Q: What is the target?

A: A putative restriction endonuclease domain-containing protein from Terriglobia, possibly just one domain of it. All structures and changes in binding described here are predictions, not measurements.

Q: The target sequence is: MATPAIVPLEEYLRTTYEPDMEYVDGQLVERHVGEYFHSRMQSLTGGVLGQREQERGFRGFIAQRVHVNDEPRYRIPDLCVKALPHEATPVLVRPDLVIEIVSPDDTIPEMLAKVGEYLAAGIPHIWVIDPYQRTVAEADRKGMRRCASGVAETDLVGAVDFNALFARLGQRPG

The starting design, a 78-residue minibinder, is: MKKLSASEFLAEVEEGEPIGEEDLLKILKEEIEKLEKKMKEEGDISEEDKEYLRLAKEAYDSIKAGGFGFIDPDEEER

Folding the sequences together gives this model.
């Protein structure tokens, strides 16, 4: 839900919000509240990326602000990855991979708007992970496809077997 | 009007062939047309539906700008 007030960009960039806020056309947009499976998947995926950083020459990020366009727009993907070398900056530009983890309330327009924004910003790979339906999809300039094997892959981070990670989530609480 | 779930969409995406720009734009256009027709016929729509319509239009523009090219069956990397 966006706030009614216009926030100057300089203020947004200097401010840490609770909850995390994206910046869309001068307005703050609150992210959906994460659930157990969302949070677990974020943690598990971050762990896989963290184990590979040294060997493969990248850095993984959780909930990092990404400058998407000059309208301006800033998004906060669940995870992203950027190859070394790069400078430590408060905001990333053009990460090499963005990973979005779906929440039950996410809609197709919300998801596709972000995928389109990331691709237009020059981000070559977007993974969309659903820990509830236990599906994996990849998006790039060729389109969007489901990975029936549960494996998503880029040259930079290698292959990640999300079915193995889904198995660690256990059963949905009843 | 019931919002289409990203989760349900992803579960139904076929593995073999990617959904490209043209198909994604068609899905979004159909959602936009449904809500615009509802607003015209009923005179207004809920605030929730207005936000969904705004997001659908934004997604449409975003996908069109995102550089989903025509899918070339001979291309192996992008």
């Amino acid at each position: 839900m966006a706030t009614p007030a216009i926030v100057p960009l300089e203020e947004y960039l200097r401010t840490t919000y609770e909850p995390d806020m994206e910046y869309v056309d001068g307005q703050l947009v609150e992210r959906h509240v994460g659930e157990y499976f969302h949070s677990r998947m974020q943690s598990l995926t971050g762990g896989v990326l963290g184990q590979r950083e040294q060997e493969r020459g990248f850095r993984g990020f959780i909930a990092q602000r990404v400058h998407v366009n000059d309208e301006p727009r800033y998004r906060i993907p669940d995870l992203c990855v950027k190859a070394l070398p790069h400078e430590a900056t408060p905001v990333l530009v053009r990460p090499d991979l963005v990973i979005e983890i779906v929440s039950p309330d996410d809609t197709i327009p919300e998801m596709l708007a972000k995928v389109g924004e990331y691709l237009a910003a020059g981000i070559p790979h977007i993974w969309v992970i659903d820990p509830y339906q236990r599906t994996v999809a990849e998006a790039d300039r060729k389109g969007m496809r489901r990975c029936a094997s549960g494996v998503a892959e880029t040259d930079l981070v290698g292959a990640v077997d999300f079915n193995a990670l889904f198995a660690r989530l256990g059963q949905r609480p009843g | 009007m019931k919002k289409l779930s990203a989760s349900e969409f992803l579960a139904e995406v076929e593995e073999g062939e990617p959904i490209g720009e043209e198909d994604l734009l068609k899905i979004l256009k159909e959602e936009i047309e449904k809500l615009e027709k509802k607003m015209k016929e009923e005179g207004d729509i809920s605030e929730e539906d207005k936000e969904y319509l705004r997001l659908a239009k934004e997604a449409y523009d975003s996908i069109k700008a995102g550089g989903f090219g025509f899918i070339d069956p001979d291309e192996e990397e992008r």

Where does it sit?

A: Against the target's helix around I108 to A120, the loop before it, and a loop and strand around R141 to A148.

Q: Does the binder variant S5→K/P18→Y weaken the interaction?

A: No, it is predicted to tighten greatly, and this becomes the reference. Both replacements are in loops. S5 only grazes the target, whereas K5 lies against its oppositely charged D105. P18 rests on target G143 and R145, and Y18 on K142 and R145. The binder's G16 and E17 gain backbone hydrogen bonds with target R146, perhaps because the loop settles better without proline. Neither replacement can be credited alone.

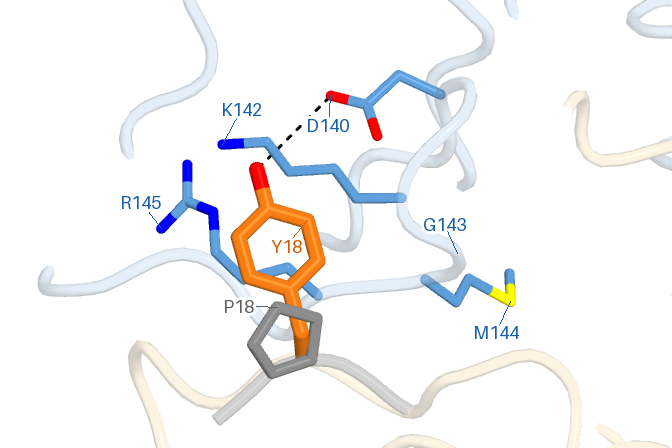
P18→Y near target K142, G143 and R145, with the old side chain gray, the new one orange and target residues blue. Each close-up shows one of several predicted models, with close polar atoms joined by dashes; a bond that most other predictions lack is treated as absent in the text.

Q: Does the binder attach better after L55→A/A56→L?

A: No, about as before in the prediction. Both third-helix positions still touch target P109, though 55 loses target E110. Moving the bulk one place along may be an even trade.

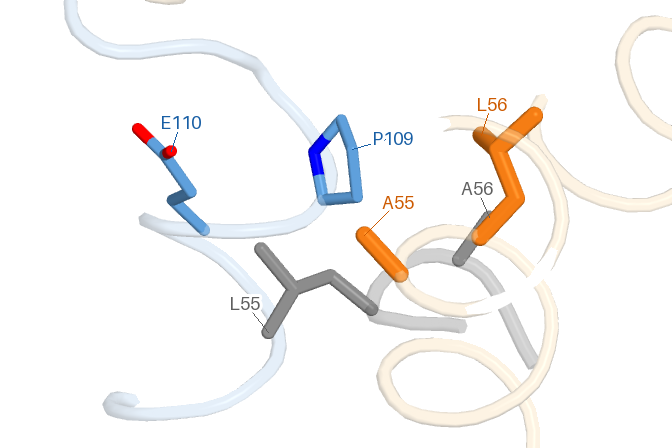
L55→A/A56→L beside target P109 and E110.

Q: How is binding affected by E15→L/L24→I?

A: Very negatively, as modelled. Loop residue 15 still touches target R146 and adds A148, but leucine cannot keep the salt bridge to R146. In the second helix, I24 meets target L112 as L24 does. The lost charge or isoleucine's poorer fit in a helix could contribute.

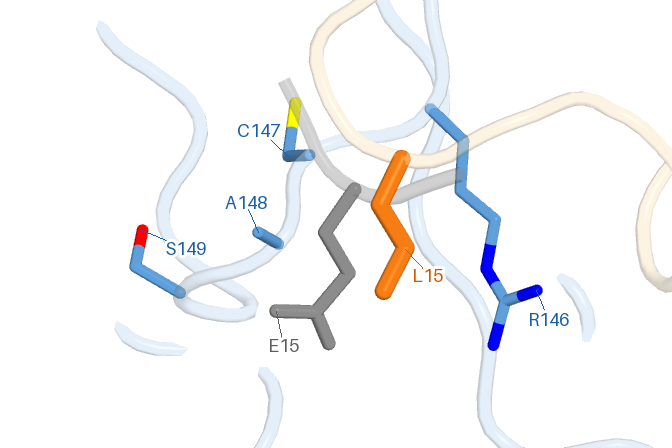
E15→L beside target R146 and A148.

Q: Does I19→T/L24→A weaken the interaction?

A: Yes, the predicted weakening is large. Loop residue 19 loses its backbone hydrogen bond with target M144, and residue 24 no longer reaches target L112. Shrinking two hydrophobic side chains plausibly leaves this region unsupported.

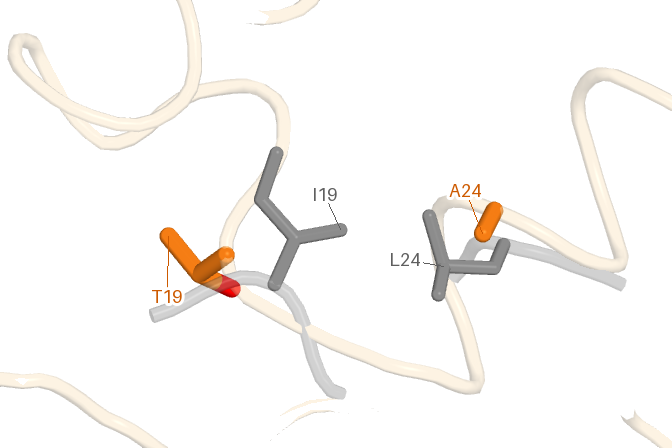
I19→T/L24→A, with the old binder laid onto the new pose and no target residue near enough to draw.

Q: Is attachment better with K3→H/Y52→F?

A: No, it is expected to be much poorer. Near the binder's N terminus, K3 leans on target T107, while H3 has no lasting contact. In the third helix, F52 keeps tyrosine's contacts with target T107 and P109 despite lacking the hydroxyl. These small differences hardly explain such a drop.

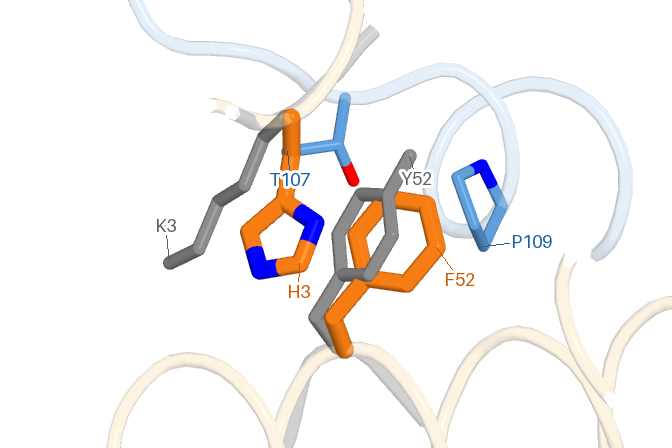
K3→H/Y52→F with target T107 and P109.

Q: What does L28→F/G69→Y do to binding?

A: Predicted binding suffers badly. In the second helix, F28 adds target I108 to leucine's contacts with P109 and L112, but the binder's A59 loses that L112. Loop residue 69 goes from brushing target R141 to brushing G143. The rings may crowd the fit, or the loop may need glycine's flexibility.

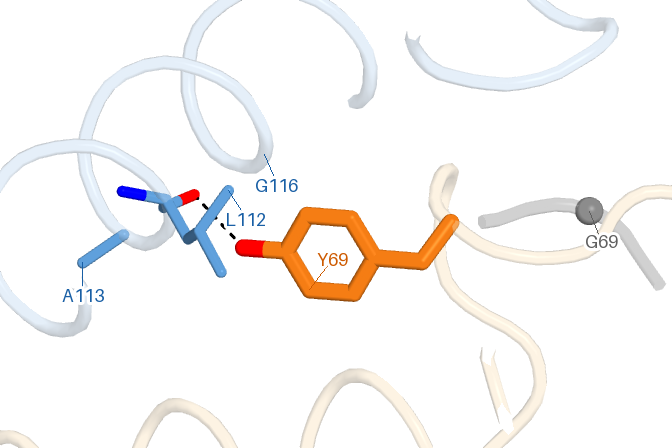
G69→Y with target L112, A113 and G116, the old binder laid onto the new pose.

Q: Does K5→R/E15→D loosen the interaction?

A: Yes, greatly, by prediction. R5 skims target P104 to I108 instead of settling on D105. The shorter D15 trades the salt bridge with target R146 for a hydrogen bond to the backbone of A148. Both charges are preserved, so shape and reach probably matter.

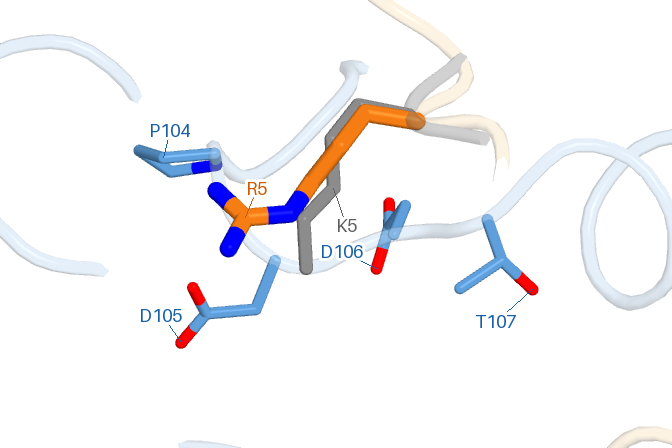
K5→R beside target P104, D105, D106 and T107.

Q: Does the binder hold on better after S62→A/G66→A?

A: Yes, it is predicted to, and this variant becomes the reference. In the third helix, S62 hardly meets target G116 and E117, and G66 has no stable contact. Now A62 sits on target A113 and G116, and A66 on G116 and L119. Alanine favors helices, and its methyl group probably suits the shallow surface around that glycine.

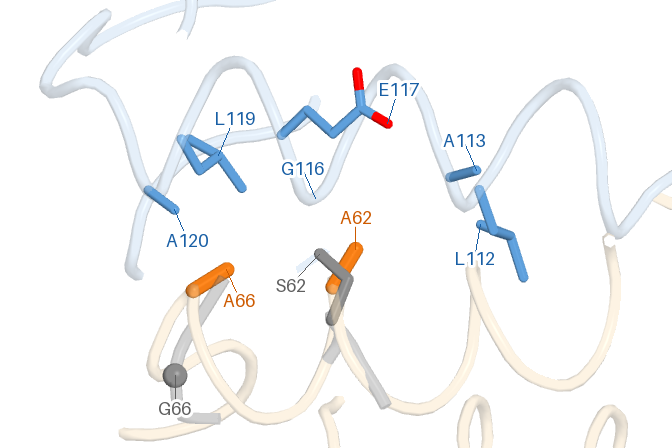
S62→A/G66→A facing target A113, G116 and L119.

Q: How is binding affected by F68→L/E75→Q?

A: It isn't, really, in the model. Loop residue 68 exchanges target L119, D140 and G143 for R141, so the ring seems dispensable. Position 75, in the fourth helix, makes no lasting contact either way.

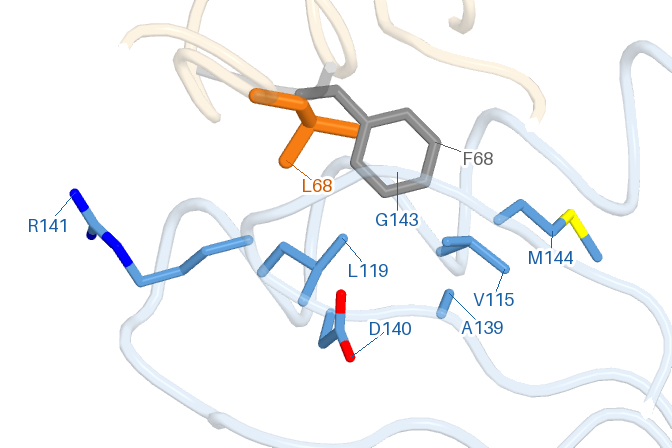
F68→L near target L119, D140, R141 and G143.

Q: Does A11→V/A62→D weaken the interaction?

A: Yes, sharply, in the prediction. In the first helix, V11 keeps the backbone hydrogen bond to target R146 and adds contact with Q133. D62 gives up alanine's fit on target A113 and G116 and puts a negative charge near E117. Repulsion is a likely cause, though not isolated.

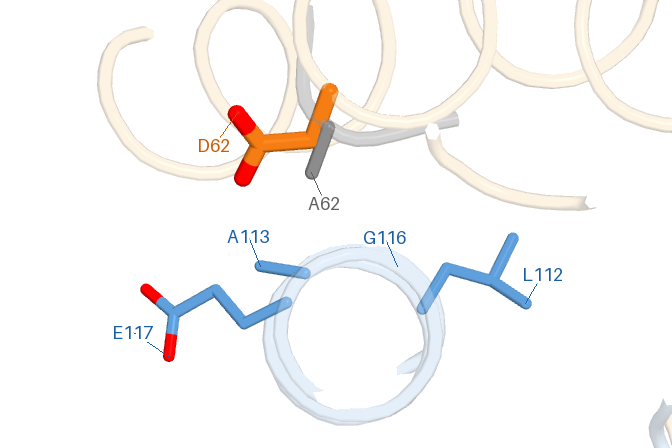
A62→D near target A113, G116 and E117.

Q: Is attachment better after L10→R/F68→I?

A: No, it is computed to be about the same. In the first helix, L10 lies on target M111, while R10 merely grazes R146. I68 keeps target L119 and G143 but loses D140. New contacts elsewhere, such as binder F9 on target M144, may compensate.

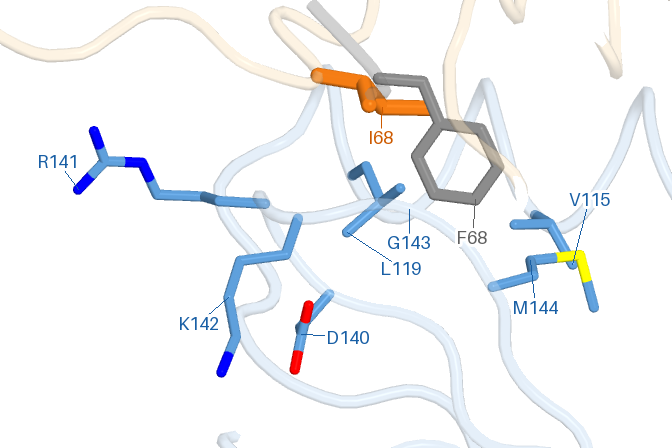
F68→I near target L119, D140 and G143.

Q: How does binding respond to V13→T/E15→I?

A: Hardly at all, as predicted. Loop residue 13 stays on target R146 and adds a backbone hydrogen bond to it. I15 keeps contact with target R146 and A148 without the salt bridge. That bridge therefore seems nonessential, at least alongside T13.

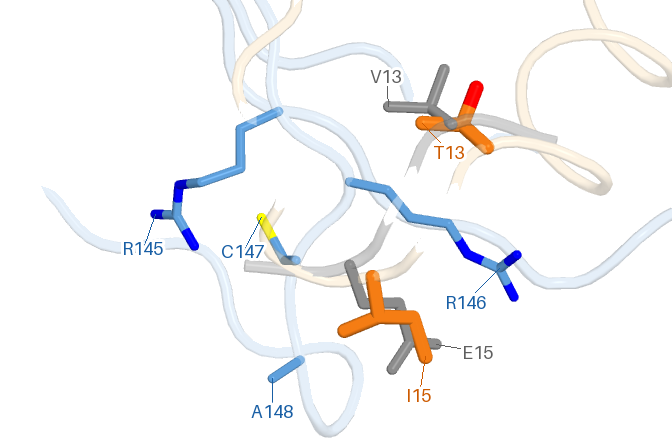
V13→T/E15→I beside target R146 and A148.

Q: Does Y18→F/E58→R weaken the interaction?

A: No, the modelled interaction is essentially unaffected. F18 still covers target K142, G143 and R145, though not M144. In the third helix, E58 forms salt bridges with target R73 and R75 but lies near E117. R58 faces those arginines with like charge, yet pairs with target D25, so gains and losses may cancel.

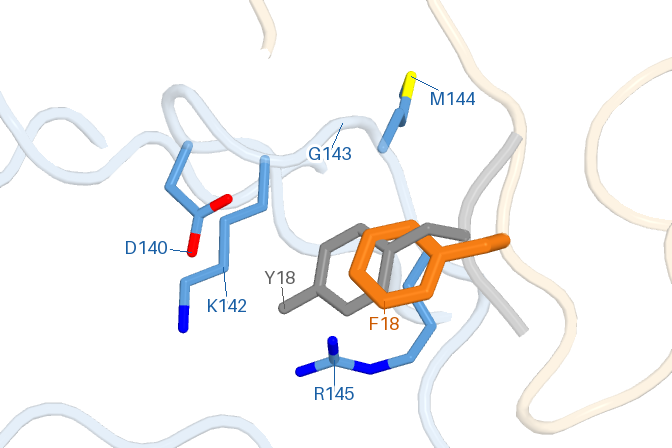
Y18→F beside target K142, G143 and R145.

Q: Does the binder attach better with E47→D?

A: No, the prediction is about as before. This third-helix position goes from no lasting contact to a faint touch on target M1, and seems too peripheral to matter.

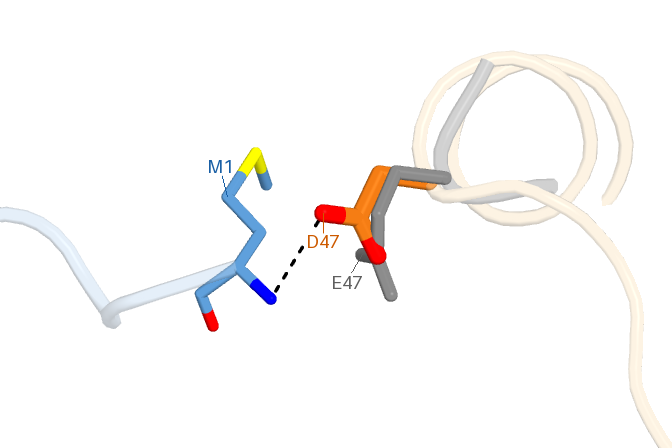
E47→D near target M1.

Q: How is binding affected by V13→L?

A: Positively, by prediction, and this becomes the reference. Valine touches target R146, while the longer leucine spans R145 and R146, probably lying along their nonpolar stems. The binder's Y18 also gains a hydrogen bond to target K142, and its F9 and L24 reach target M144. Here a single replacement accounts for the gain.

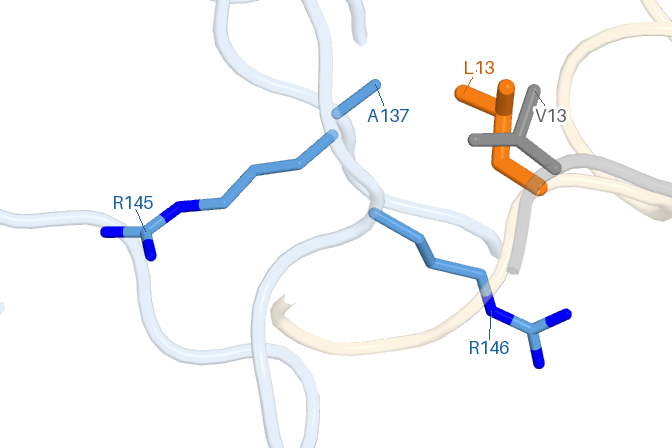
V13→L beside target R145 and R146.

Q: Does A62→N/E75→D weaken the interaction?

A: No, little changes in the prediction. N62 replaces alanine's packing on target A113 with a hydrogen bond to its backbone, and rests on G116 and E117. Position 75 still has no steady contact. Tolerance of neutral asparagine suggests that charge, more than size, is the trouble with aspartate at 62.

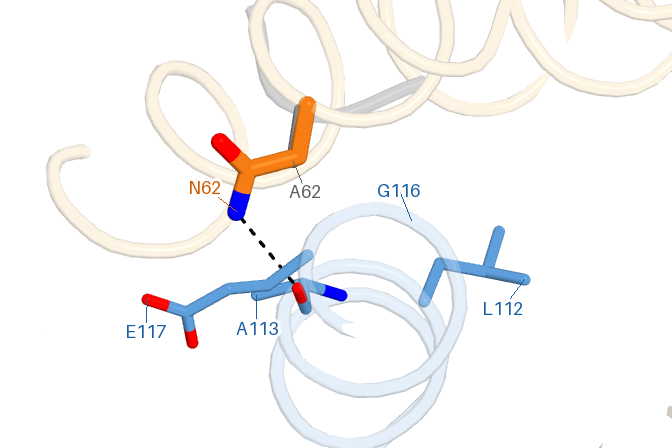
A62→N beside target A113, G116 and E117.

Q: Which design is best overall?

A: The one carrying S5→K/V13→L/P18→Y/S62→A/G66→A. It is predicted to bind far better than the start, with a confidently modelled interface.

Its sequence is: MKKLKASEFLAELEEGEYIGEEDLLKILKEEIEKLEKKMKEEGDISEEDKEYLRLAKEAYDAIKAAGFGFIDPDEEER

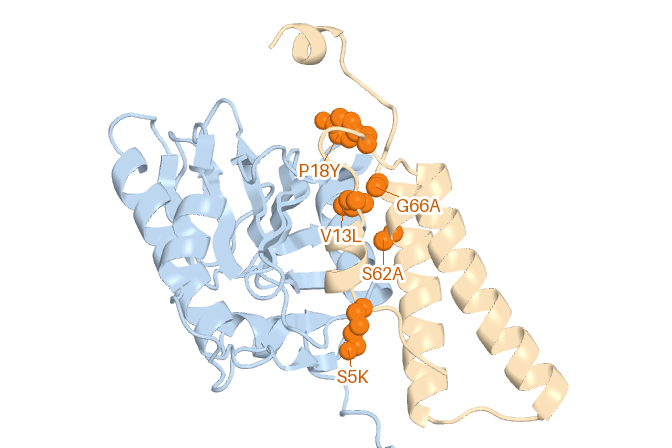
The final complex, target pale blue and binder pale orange, with side chains that differ from the start as orange spheres.

Q: What does this target want from a binder?

A: The predictions favor hydrophobic cover for the target's I108, P109, M111 and L112, supplied by the binder's L4, F9, L24, L28, Y52 and I63. Alanines at binder positions 62 and 66 suit the surface around target G116, and lysine at 5 pairs with target D105.

Along target K142 to R146, they favor backbone hydrogen bonds from binder residues 11, 16 and 19, leucine at 13 and an aromatic ring at 18. Binder positions 47 and 75 appear tolerant, and 68 accepts several hydrophobic side chains.

They disfavor a negative charge at binder position 62, smaller side chains at 19 and 24, and rings at 28 and 69. Even the conservative-looking K3→H/Y52→F, K5→R/E15→D and E15→L/L24→I fare poorly. Each warning comes from paired replacements, so the responsible member remains uncertain.